The starting design is an antibody Fv, a VH domain paired with a VL domain, modelled against a bacterial DUF4160 domain-containing protein. All structures and binding effects described here are computed, not measured.

Target sequence: MFSSFDGVRIYIYPRDHNPAHFHAYYAEYEALINSRTLEIMVGELPGKQLKRVLKWAGLVQNELLDEFIRLQQL

Starting design: VH: EVQLVESGGGLVQPGGSLRLSCAASGFTFSKYAMHWVRQATGKGLEWVSGISFSGRASYPDSVKGRFTISRENAKNSLYLQMNSLRAGDTAVYYCARVYIYSSYSYSTFDVWGQGTTVTVSS VL: DIQMTQSPSTLSASVGDRVTITCRASQSIDDYLAWYQQKPGKAPKLLIYKASSLFSGVPSRFSGSGSGTEFTLTISSLQPDDFATYYCKQYYDSYTFGQGTKVEIK

Co-folded model of the target and the binder:
Amino acid sequence: MFSSFDGVRIYIYPRDHNPAHFHAYYAEYEALINSRTLEIMVGELPGKQLKRVLKWAGLVQNELLDEFIRLQQL
Amino acid sequence: EVQLVESGGGLVQPGGSLRLSCAASGFTFSKYAMHWVRQATGKGLEWVSGISFSGRASYPDSVKGRFTISRENAKNSLYLQMNSLRAGDTAVYYCARVYIYSSYSYSTFDVWGQGTTVTVSS
Amino acid sequence: DIQMTQSPSTLSASVGDRVTITCRASQSIDDYLAWYQQKPGKAPKLLIYKASSLFSGVPSRFSGSGSGTEFTLTISSLQPDDFATYYCKQYYDSYTFGQGTKVEIK
Repeated sequence: MFSSFDGVRIYIYPRDHNPAHFHAYYAEYEALINSRTLEIMVGELPGKQLKRVLKWAGLVQNELLDEFIRLQQL
Repeated sequence: EVQLVESGGGLVQPGGSLRLSCAASGFTFSKYAMHWVRQATGKGLEWVSGISFSGRASYPDSVKGRFTISRENAKNSLYLQMNSLRAGDTAVYYCARVYIYSSYSYSTFDVWGQGTTVTVSS
Repeated sequence: DIQMTQSPSTLSASVGDRVTITCRASQSIDDYLAWYQQKPGKAPKLLIYKASSLFSGVPSRFSGSGSGTEFTLTISSLQPDDFATYYCKQYYDSYTFGQGTKVEIK
């Protein structure tokens, strides 16, 4: 688990597909979010949690990208 | 062309069961969250159930425990199993796709099927 | 639950009129609001998402505005194809539709 806040859980996995992305889970909702563009690639989140995730991701965007790249090299 | 086609509606007695299907085409079904929305005659729209791309289901209290949403990604198909049906479940049932667009993507229903009618009557 | 209230419930208008429909949320939903058009016997069609963004293929006479708790859908010059029922939907916390606004020919 990369981060957790407000009932949201953030994961970045090894041997995952491109482009660089992270997984966000909230209750029964899940989404894959592009780490470069911060756009949802797959799935959905409620607007409240999506807003919180995008605000947080904007602050740590380089760390999200670096961790994705590092995990694909393992 | 993106299409959703509902089927399986019909007349059923109170307490009965019915299974609705939604056939999807023209897009990669396995990447999209899907929902059921219903509308009683002359009434507004009511969200009934949602399912994530990997099968995580959600329900409002009005149908929880009676309805089960499911999907078969290999068959591009969405289902709604409705049990313990009541007169208040009489409606047109739509399936809808959650499509993700442009920057700061939006979780909203962009494509709807034509609907299938469920009538719960003695 | 976030309640969505539309006004008016019914609106009579003539071709060429400017039409405004209001949707009010019981608490702030920021701009996570969509507008749908529905004709009798047909499924709803998405018009506006994120309060003000026009969905692909929707005529430019449709526009949306607002944030927080109060939102409007405007049709700048009503056309015959626009006589329908219009619904707002919040997607800030789960999904809730407004009760609808029917736009009828005067």

Numbering runs sequentially along each chain. Binder residues are marked VH or VL, and unmarked residues belong to the target.

VH CDR-H2 lies against the strand carrying Glu30 and Leu32, while CDR-H3 follows the loop around Ile40. Glu44, further along that loop, receives hydrogen bonds from VH His35, VH Ser107 and VL Tyr95. VL also meets the start of a helix at Gly47, Lys48 and Lys51.

Does changing VH serine 107 to glycine make this design a worse binder?

Prediction: Yes, far worse. The serine in CDR-H3 hydrogen-bonds to Glu44, and glycine has no hydroxyl to offer. The mutant has no reliable modelled pose, so we can only infer that this bond, or the loop shape it supports, matters in the starting design.

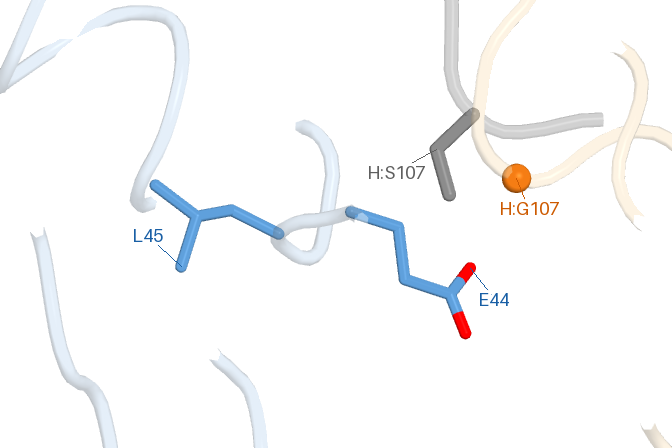
VH serine 107 to glycine beside Glu44 and Leu45, with the old side chain gray, the new one orange and target residues blue. In every panel, a dashed line is a polar contact in that particular model; the text counts only contacts that most of the models share.

Is binding better after VL tyrosine 92 to leucine, or not?

Prediction: It is much worse. The CDR-L3 tyrosine rests against Gly47 and Lys48 and makes backbone hydrogen bonds to both. The mutant cannot be placed with confidence. Leucine has the same backbone groups, so the contacts alone do not explain the loss.

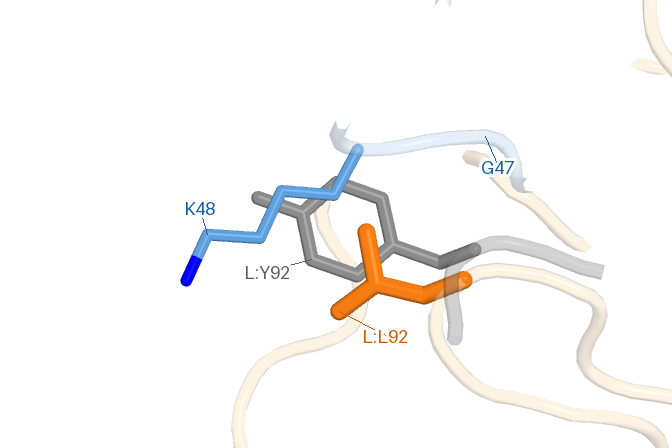
VL tyrosine 92 to leucine, with Gly47 and Lys48.

Is VH arginine 56 to threonine, together with VH serine 107 to arginine, favourable or unfavourable for binding?

Prediction: Strongly unfavourable. VH Arg56 lies along Glu28 and Glu30 and bonds to the Ala27 backbone, though it also approaches the like-charged Arg9. Threonine lacks that reach, while arginine at VH 107 may crowd the space around Glu44. No dependable pose emerges, and either substitution could be responsible.

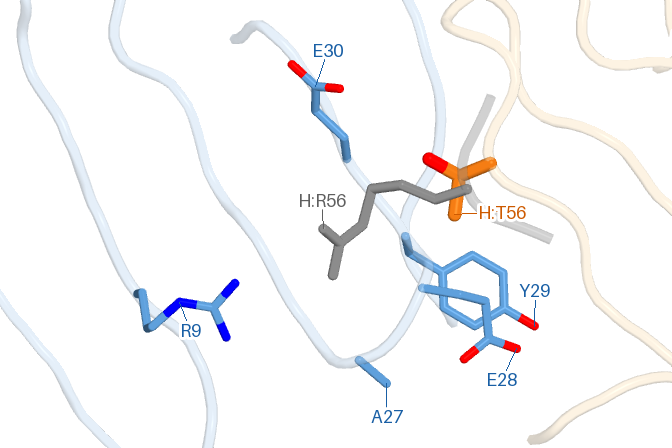
VH arginine 56 to threonine, with Arg9, Ala27, Glu28 and Glu30.

Does VH phenylalanine 53 to leucine leave the design binding better or worse than the running best?

Prediction: Far worse. The CDR-H2 phenylalanine covers Glu30, Leu32, Val42 and Gly43, bridging strand and loop. With leucine, the complex becomes uncertain. Both side chains are hydrophobic, so the patch probably prefers the broad, flat ring.

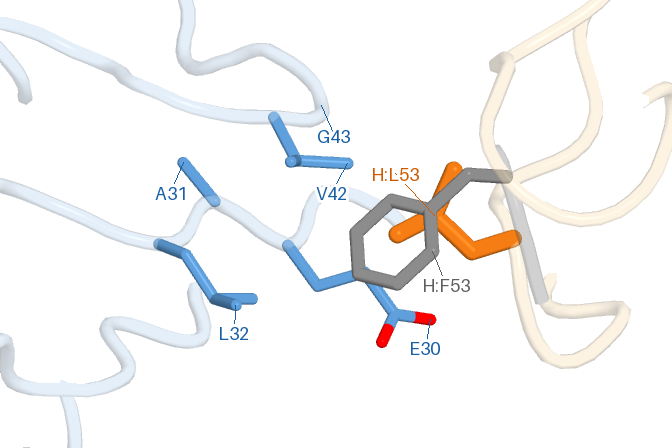
VH phenylalanine 53 to leucine, with Glu30, Leu32, Val42 and Gly43.

Do four VH substitutions, phenylalanine 53 to leucine, isoleucine 100 to methionine, tyrosine 104 to histidine and serine 107 to leucine, make a weaker binder?

Prediction: Yes, much weaker, again without a trustworthy pose. In the running best, VH Ile100 touches Ile40 and VH Tyr104 has no steady partner. Leucine at VH 107 cannot bond to Glu44. Since leucine at VH 53 is damaging alone, we learn little about the other three.

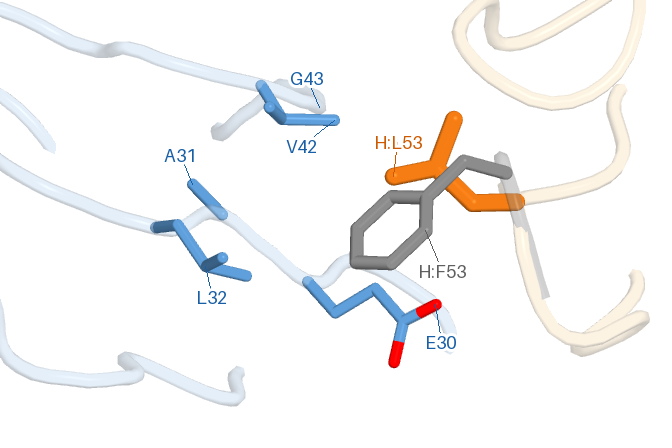
VH phenylalanine 53 to leucine in the combined mutant, with Glu30, Leu32, Val42 and Gly43.

With VH serine 102 to glutamate and VL tyrosine 92 to glycine, is this a worse binder than the running best?

Prediction: Yes, it is worse. VH 102 only grazes the target, near Glu39, before and after. VL Gly92 keeps the backbone bond to Lys48 but loses the one to Gly47, along with the ring's packing. New contacts elsewhere, including VH Tyr106 against Leu50, do not compensate. Either the lost packing or the added negative charge could contribute.

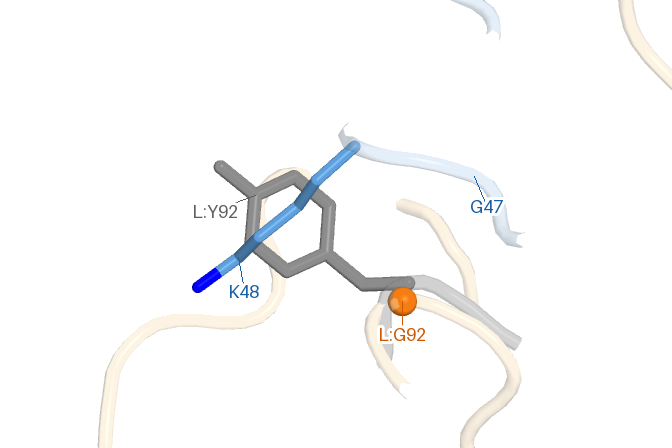
VL tyrosine 92 to glycine, with Gly47 and Lys48.

Does binding improve after VH serine 58 to arginine and VL tyrosine 32 to phenylalanine?

Prediction: It does, and this mutant becomes the running best. The CDR-H2 serine only brushes Glu28, whereas arginine lies along Glu28 and Tyr29 and forms a salt bridge with Glu44. VL Phe32 keeps its contacts with Gly47 and Lys51, although VL Tyr92 stops packing against Gly47. A long, positive side chain suits this acidic surface, but the pair shares the result.

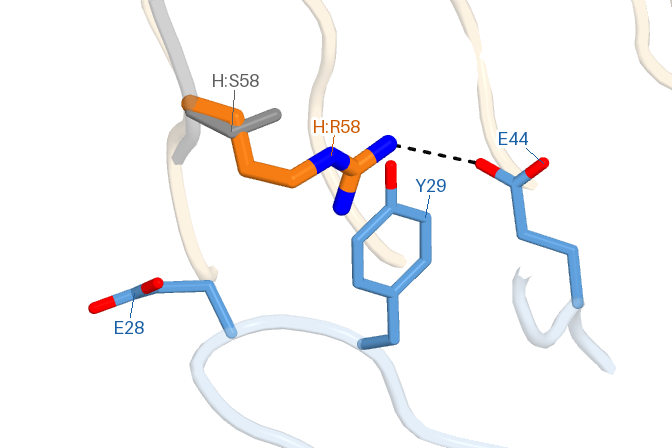
VH serine 58 to arginine, with Glu28, Tyr29 and Glu44.

Is VH alanine 33 to histidine favourable for binding?

Prediction: Unfavourable. The small CDR-H1 alanine sits against Glu44. Histidine adds packing with Glu30 and Gly43 and hydrogen bonds to Glu44 and the Glu30 backbone. However, nearby VH Lys31 loses its contact with Val42 and its backbone bond to Gly43. The larger side chain may gain its contacts by displacing a neighbour.

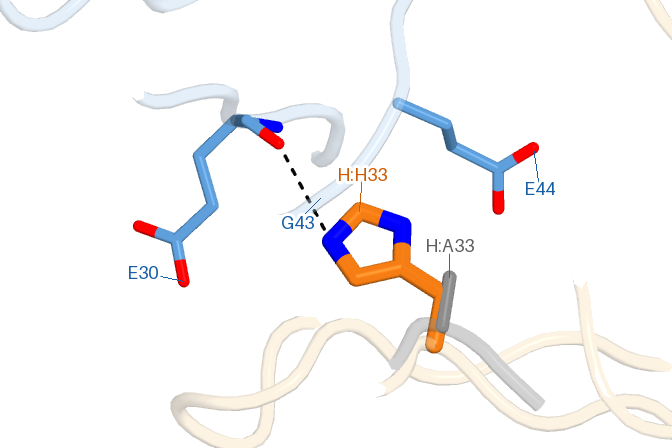
VH alanine 33 to histidine, with Glu30, Gly43 and Glu44.

Do VH phenylalanine 53 to arginine and VL serine 94 to tryptophan leave binding better or worse?

Prediction: Far worse, with no convincing pose. Arginine brings a charge to the ring's site on Leu32 and Val42, and tryptophan adds bulk where serine scarcely reaches Tyr29. Loss of the ring is a plausible cause, given the leucine mutant, but tryptophan may contribute too.

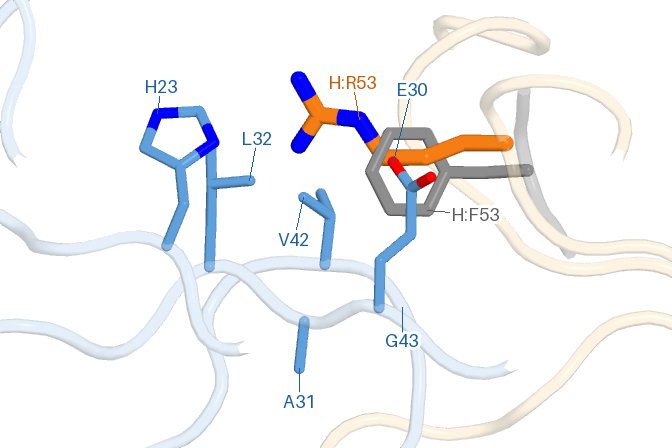
VH phenylalanine 53 to arginine, with Glu30, Leu32, Val42 and Gly43.

Does VH tyrosine 106 to asparagine weaken binding?

Prediction: No, it strengthens it, giving a new running best. The CDR-H3 tyrosine leans on Ile40 and Leu50. Asparagine gives up Leu50, keeps Ile40, touches Glu44 and hydrogen-bonds to the backbone of Gly43 and Leu45. VH Ser107 also gains bonds to Glu44 and the Leu45 backbone. A compact amide, able to both donate and accept hydrogen bonds, seems well matched to this exposed main chain.

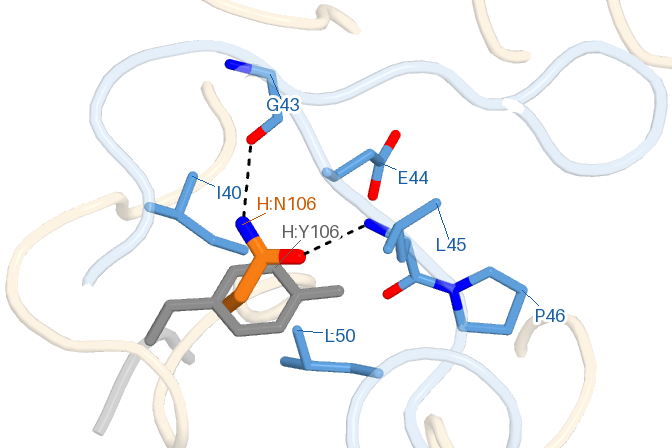
VH tyrosine 106 to asparagine, with Ile40, Gly43, Leu45 and Leu50.

Is the design a worse binder after VH asparagine 106 to tyrosine and VL aspartate 30 to glutamate?

Prediction: Yes, worse. Tyrosine recovers Leu50 but forfeits both bonds to the target backbone, and VH Ser103 loses its bond to the Leu38 backbone. VL Glu30 preserves the salt bridge with Lys51 and adds packing there. Undoing the previous gain probably accounts for the decline.

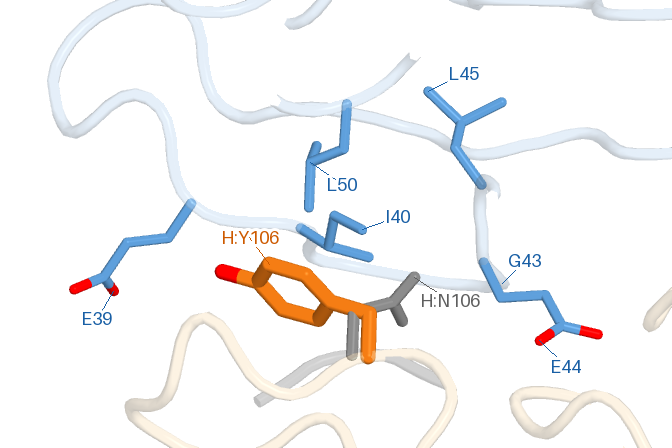
VH asparagine 106 to tyrosine, with Ile40, Gly43, Leu45 and Leu50.

Is binding better after VH isoleucine 100 to leucine, or not?

Prediction: No better, and about unchanged, so isoleucine stays. In the running best it only skims Ile40, Met41 and Gly43, while leucine settles against Ile40, Met41 and Val42. The closer packing brings no clear benefit, suggesting that either hydrophobic shape serves.

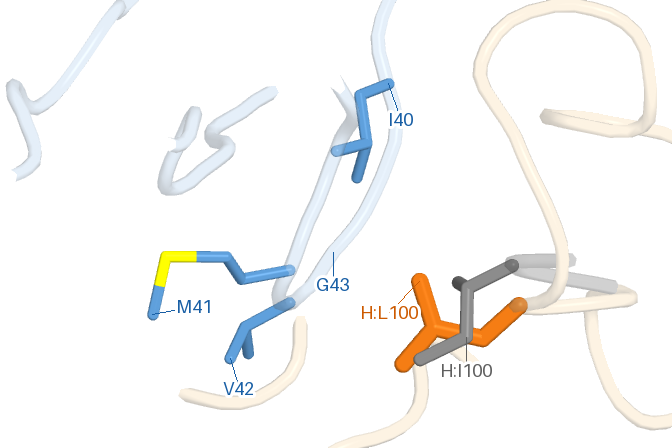
VH isoleucine 100 to leucine, with Ile40, Met41 and Val42.

Are VH phenylalanine 53 to tyrosine and VL tyrosine 92 to glutamine, taken together, favourable or unfavourable?

Prediction: Unfavourable. VH Tyr53 gains a hydrogen bond to Glu30 but loses contact with Leu32, perhaps because the hydroxyl shifts the ring. VL Gln92 retains its packing and backbone bond with Lys48 but loses the bond to Gly47. This mutant cannot separate the two effects.

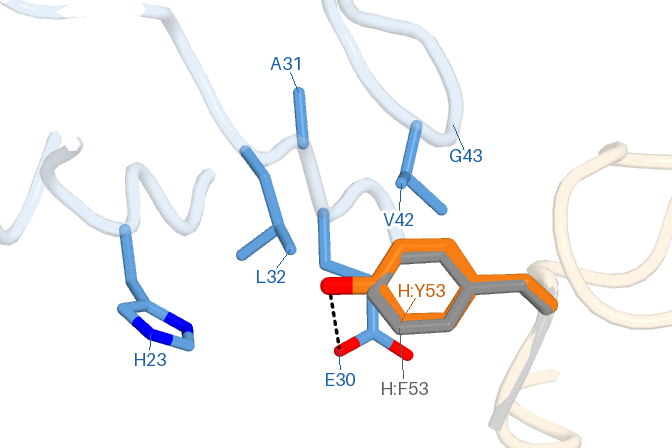
VH phenylalanine 53 to tyrosine, with Glu30, Leu32, Val42 and Gly43.

Do VH tyrosine 99 to methionine, VH serine 103 to threonine, VH serine 107 to glycine and VL tyrosine 95 to histidine leave binding better or worse?

Prediction: Far better, and all four enter the running best. VH 99 has no steady target contact in either form. VH Thr103 loses the bond to Leu38, and VH Gly107 loses those to Glu44 and Leu45, while VL His95 preserves a bond to Glu44. The gains appear elsewhere: VH Tyr101 makes a backbone bond with Ile40 and rests on Met41, and VH Arg58 bonds to Tyr29.

CDR-H3 may have settled into a better fit, though no single substitution can take credit. Notice that glycine at VH 107, so costly in the starting design, is accommodated in these new surroundings.

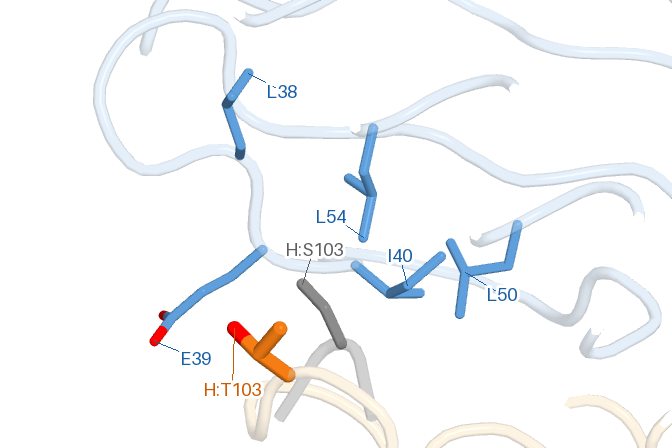
VH serine 103 to threonine, with Leu38, Glu39 and Leu54.

Do VH valine 98 to leucine and VL histidine 95 to glutamine make a weaker binder?

Prediction: Yes, much weaker. VH Leu98 still touches Glu44, but VL Gln95 makes no hydrogen bond to it. VH Lys31 and VH Tyr101 lose their backbone bonds to the target loop, and the Met41 contact goes too, although VH Thr103 reaches Leu50. Extra bulk, the missing bond or both may unsettle the fit around Glu44.

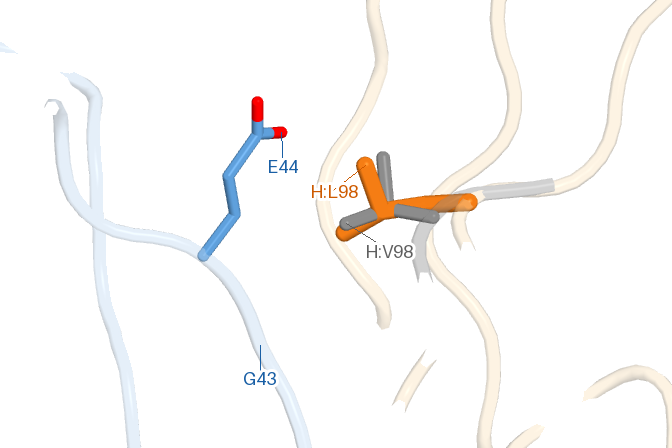
VH valine 98 to leucine, with Gly43 and Glu44.

Is binding worse than in the running best after VH arginine 56 to glutamine and VH arginine 58 to methionine?

Prediction: No, it is about the same, and the arginines stay. VH Gln56 keeps only Glu28, giving up Tyr25 and Ala27 but also escaping the like charge of Arg9. VH Met58 still lies along Glu28 and Tyr29, without the hydrogen bond or salt bridge. CDR-H3 contacts with Met41 and Leu54 also lapse. Relief of repulsion may offset these losses, or packing may matter more than charge at VH 58.

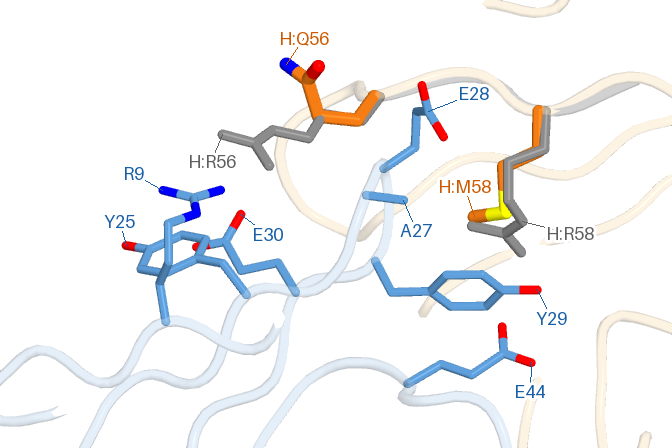
VH arginine 56 to glutamine and VH arginine 58 to methionine, with Arg9, Glu28, Tyr29 and Glu44.

Does binding improve after VL phenylalanine 32 to tyrosine?

Prediction: No, it is essentially unchanged, and phenylalanine is kept. Both CDR-L1 rings cover Gly47 and Lys51, and the hydroxyl adds a bond to the Gly47 backbone. CDR-H3 gains a contact with Ile40 while losing those with Met41 and Leu54. This neutral reversal hints that VH Arg58 supplied the earlier paired gain, though the background has since changed.

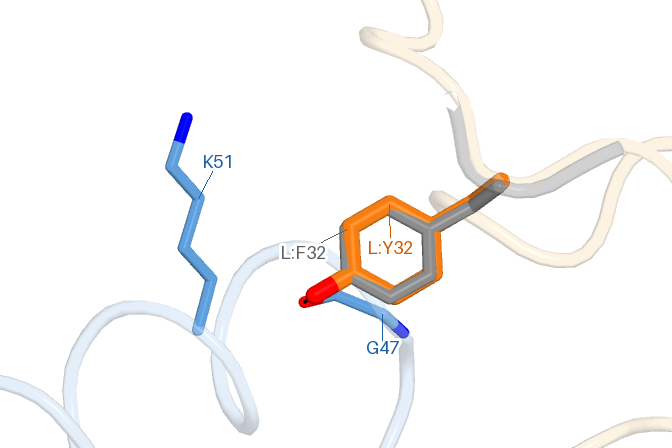
VL phenylalanine 32 to tyrosine, with Gly47 and Lys51.

Is VL tyrosine 92 to glutamine, by itself, favourable or unfavourable?

Prediction: Neither; it looks neutral, and tyrosine stays. Glutamine keeps both backbone bonds, to Gly47 and Lys48, and the packing on Lys48. A ring is therefore not required in this design, which casts suspicion on VH Tyr53 in the earlier pairing.

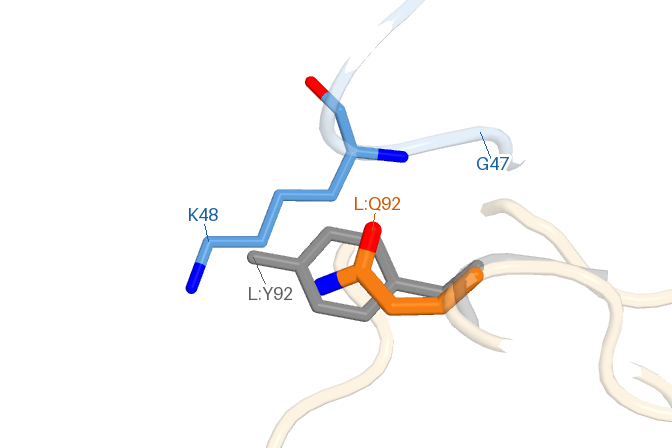
VL tyrosine 92 to glutamine, with Gly47 and Lys48.

The best design overall carries VH Arg58, Met99, Thr103, Asn106 and Gly107, with VL Phe32 and His95. It is predicted to bind far better than the starting design, and its interface is modelled with confidence.

Final design: VH: EVQLVESGGGLVQPGGSLRLSCAASGFTFSKYAMHWVRQATGKGLEWVSGISFSGRARYPDSVKGRFTISRENAKNSLYLQMNSLRAGDTAVYYCARVMIYSTYSNGTFDVWGQGTTVTVSS VL: DIQMTQSPSTLSASVGDRVTITCRASQSIDDFLAWYQQKPGKAPKLLIYKASSLFSGVPSRFSGSGSGTEFTLTISSLQPDDFATYYCKQYYDSHTFGQGTKVEIK

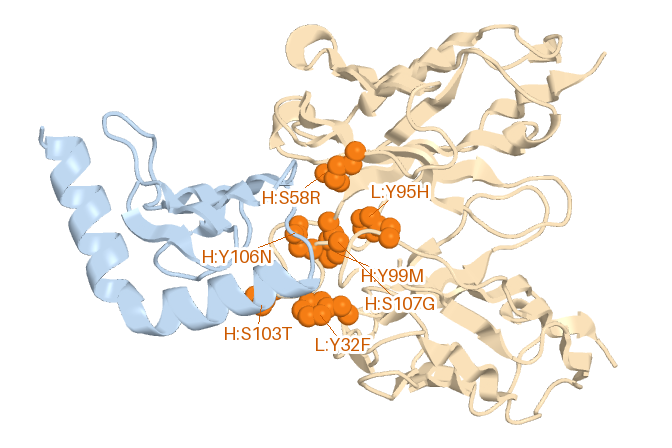
The whole final complex, with the target pale blue, the binder pale orange and side chains that differ from the start as orange spheres.

The predictions favour a binder that grips the target loop from Ile40 to Leu45. That means a compact amide at VH 106 for the exposed backbone, a main-chain bond from VH Tyr101, and isoleucine or leucine at VH 100. Around Glu44, they favour hydrogen-bond donors at VH 35 and VL 95, with modest side chains at VH 33 and VH 98.

On the neighbouring strand, they favour phenylalanine at VH 53 over Leu32 and Val42, hydroxyls at VH 52 and VH 54 for Glu30, and a long side chain at VH 58 along Glu28 and Tyr29. At the helix, the preferred arrangement has an acid at VL 30 facing Lys51, an aromatic ring at VL 32, and tyrosine or glutamine at VL 92 with backbone bonds to Gly47 and Lys48.

The predictions argue against replacing VH Phe53, putting leucine at VL 92 or crowding Glu44. They also caution against valuing a substitution only for its added contacts, or assuming that it behaves the same way once its neighbours change.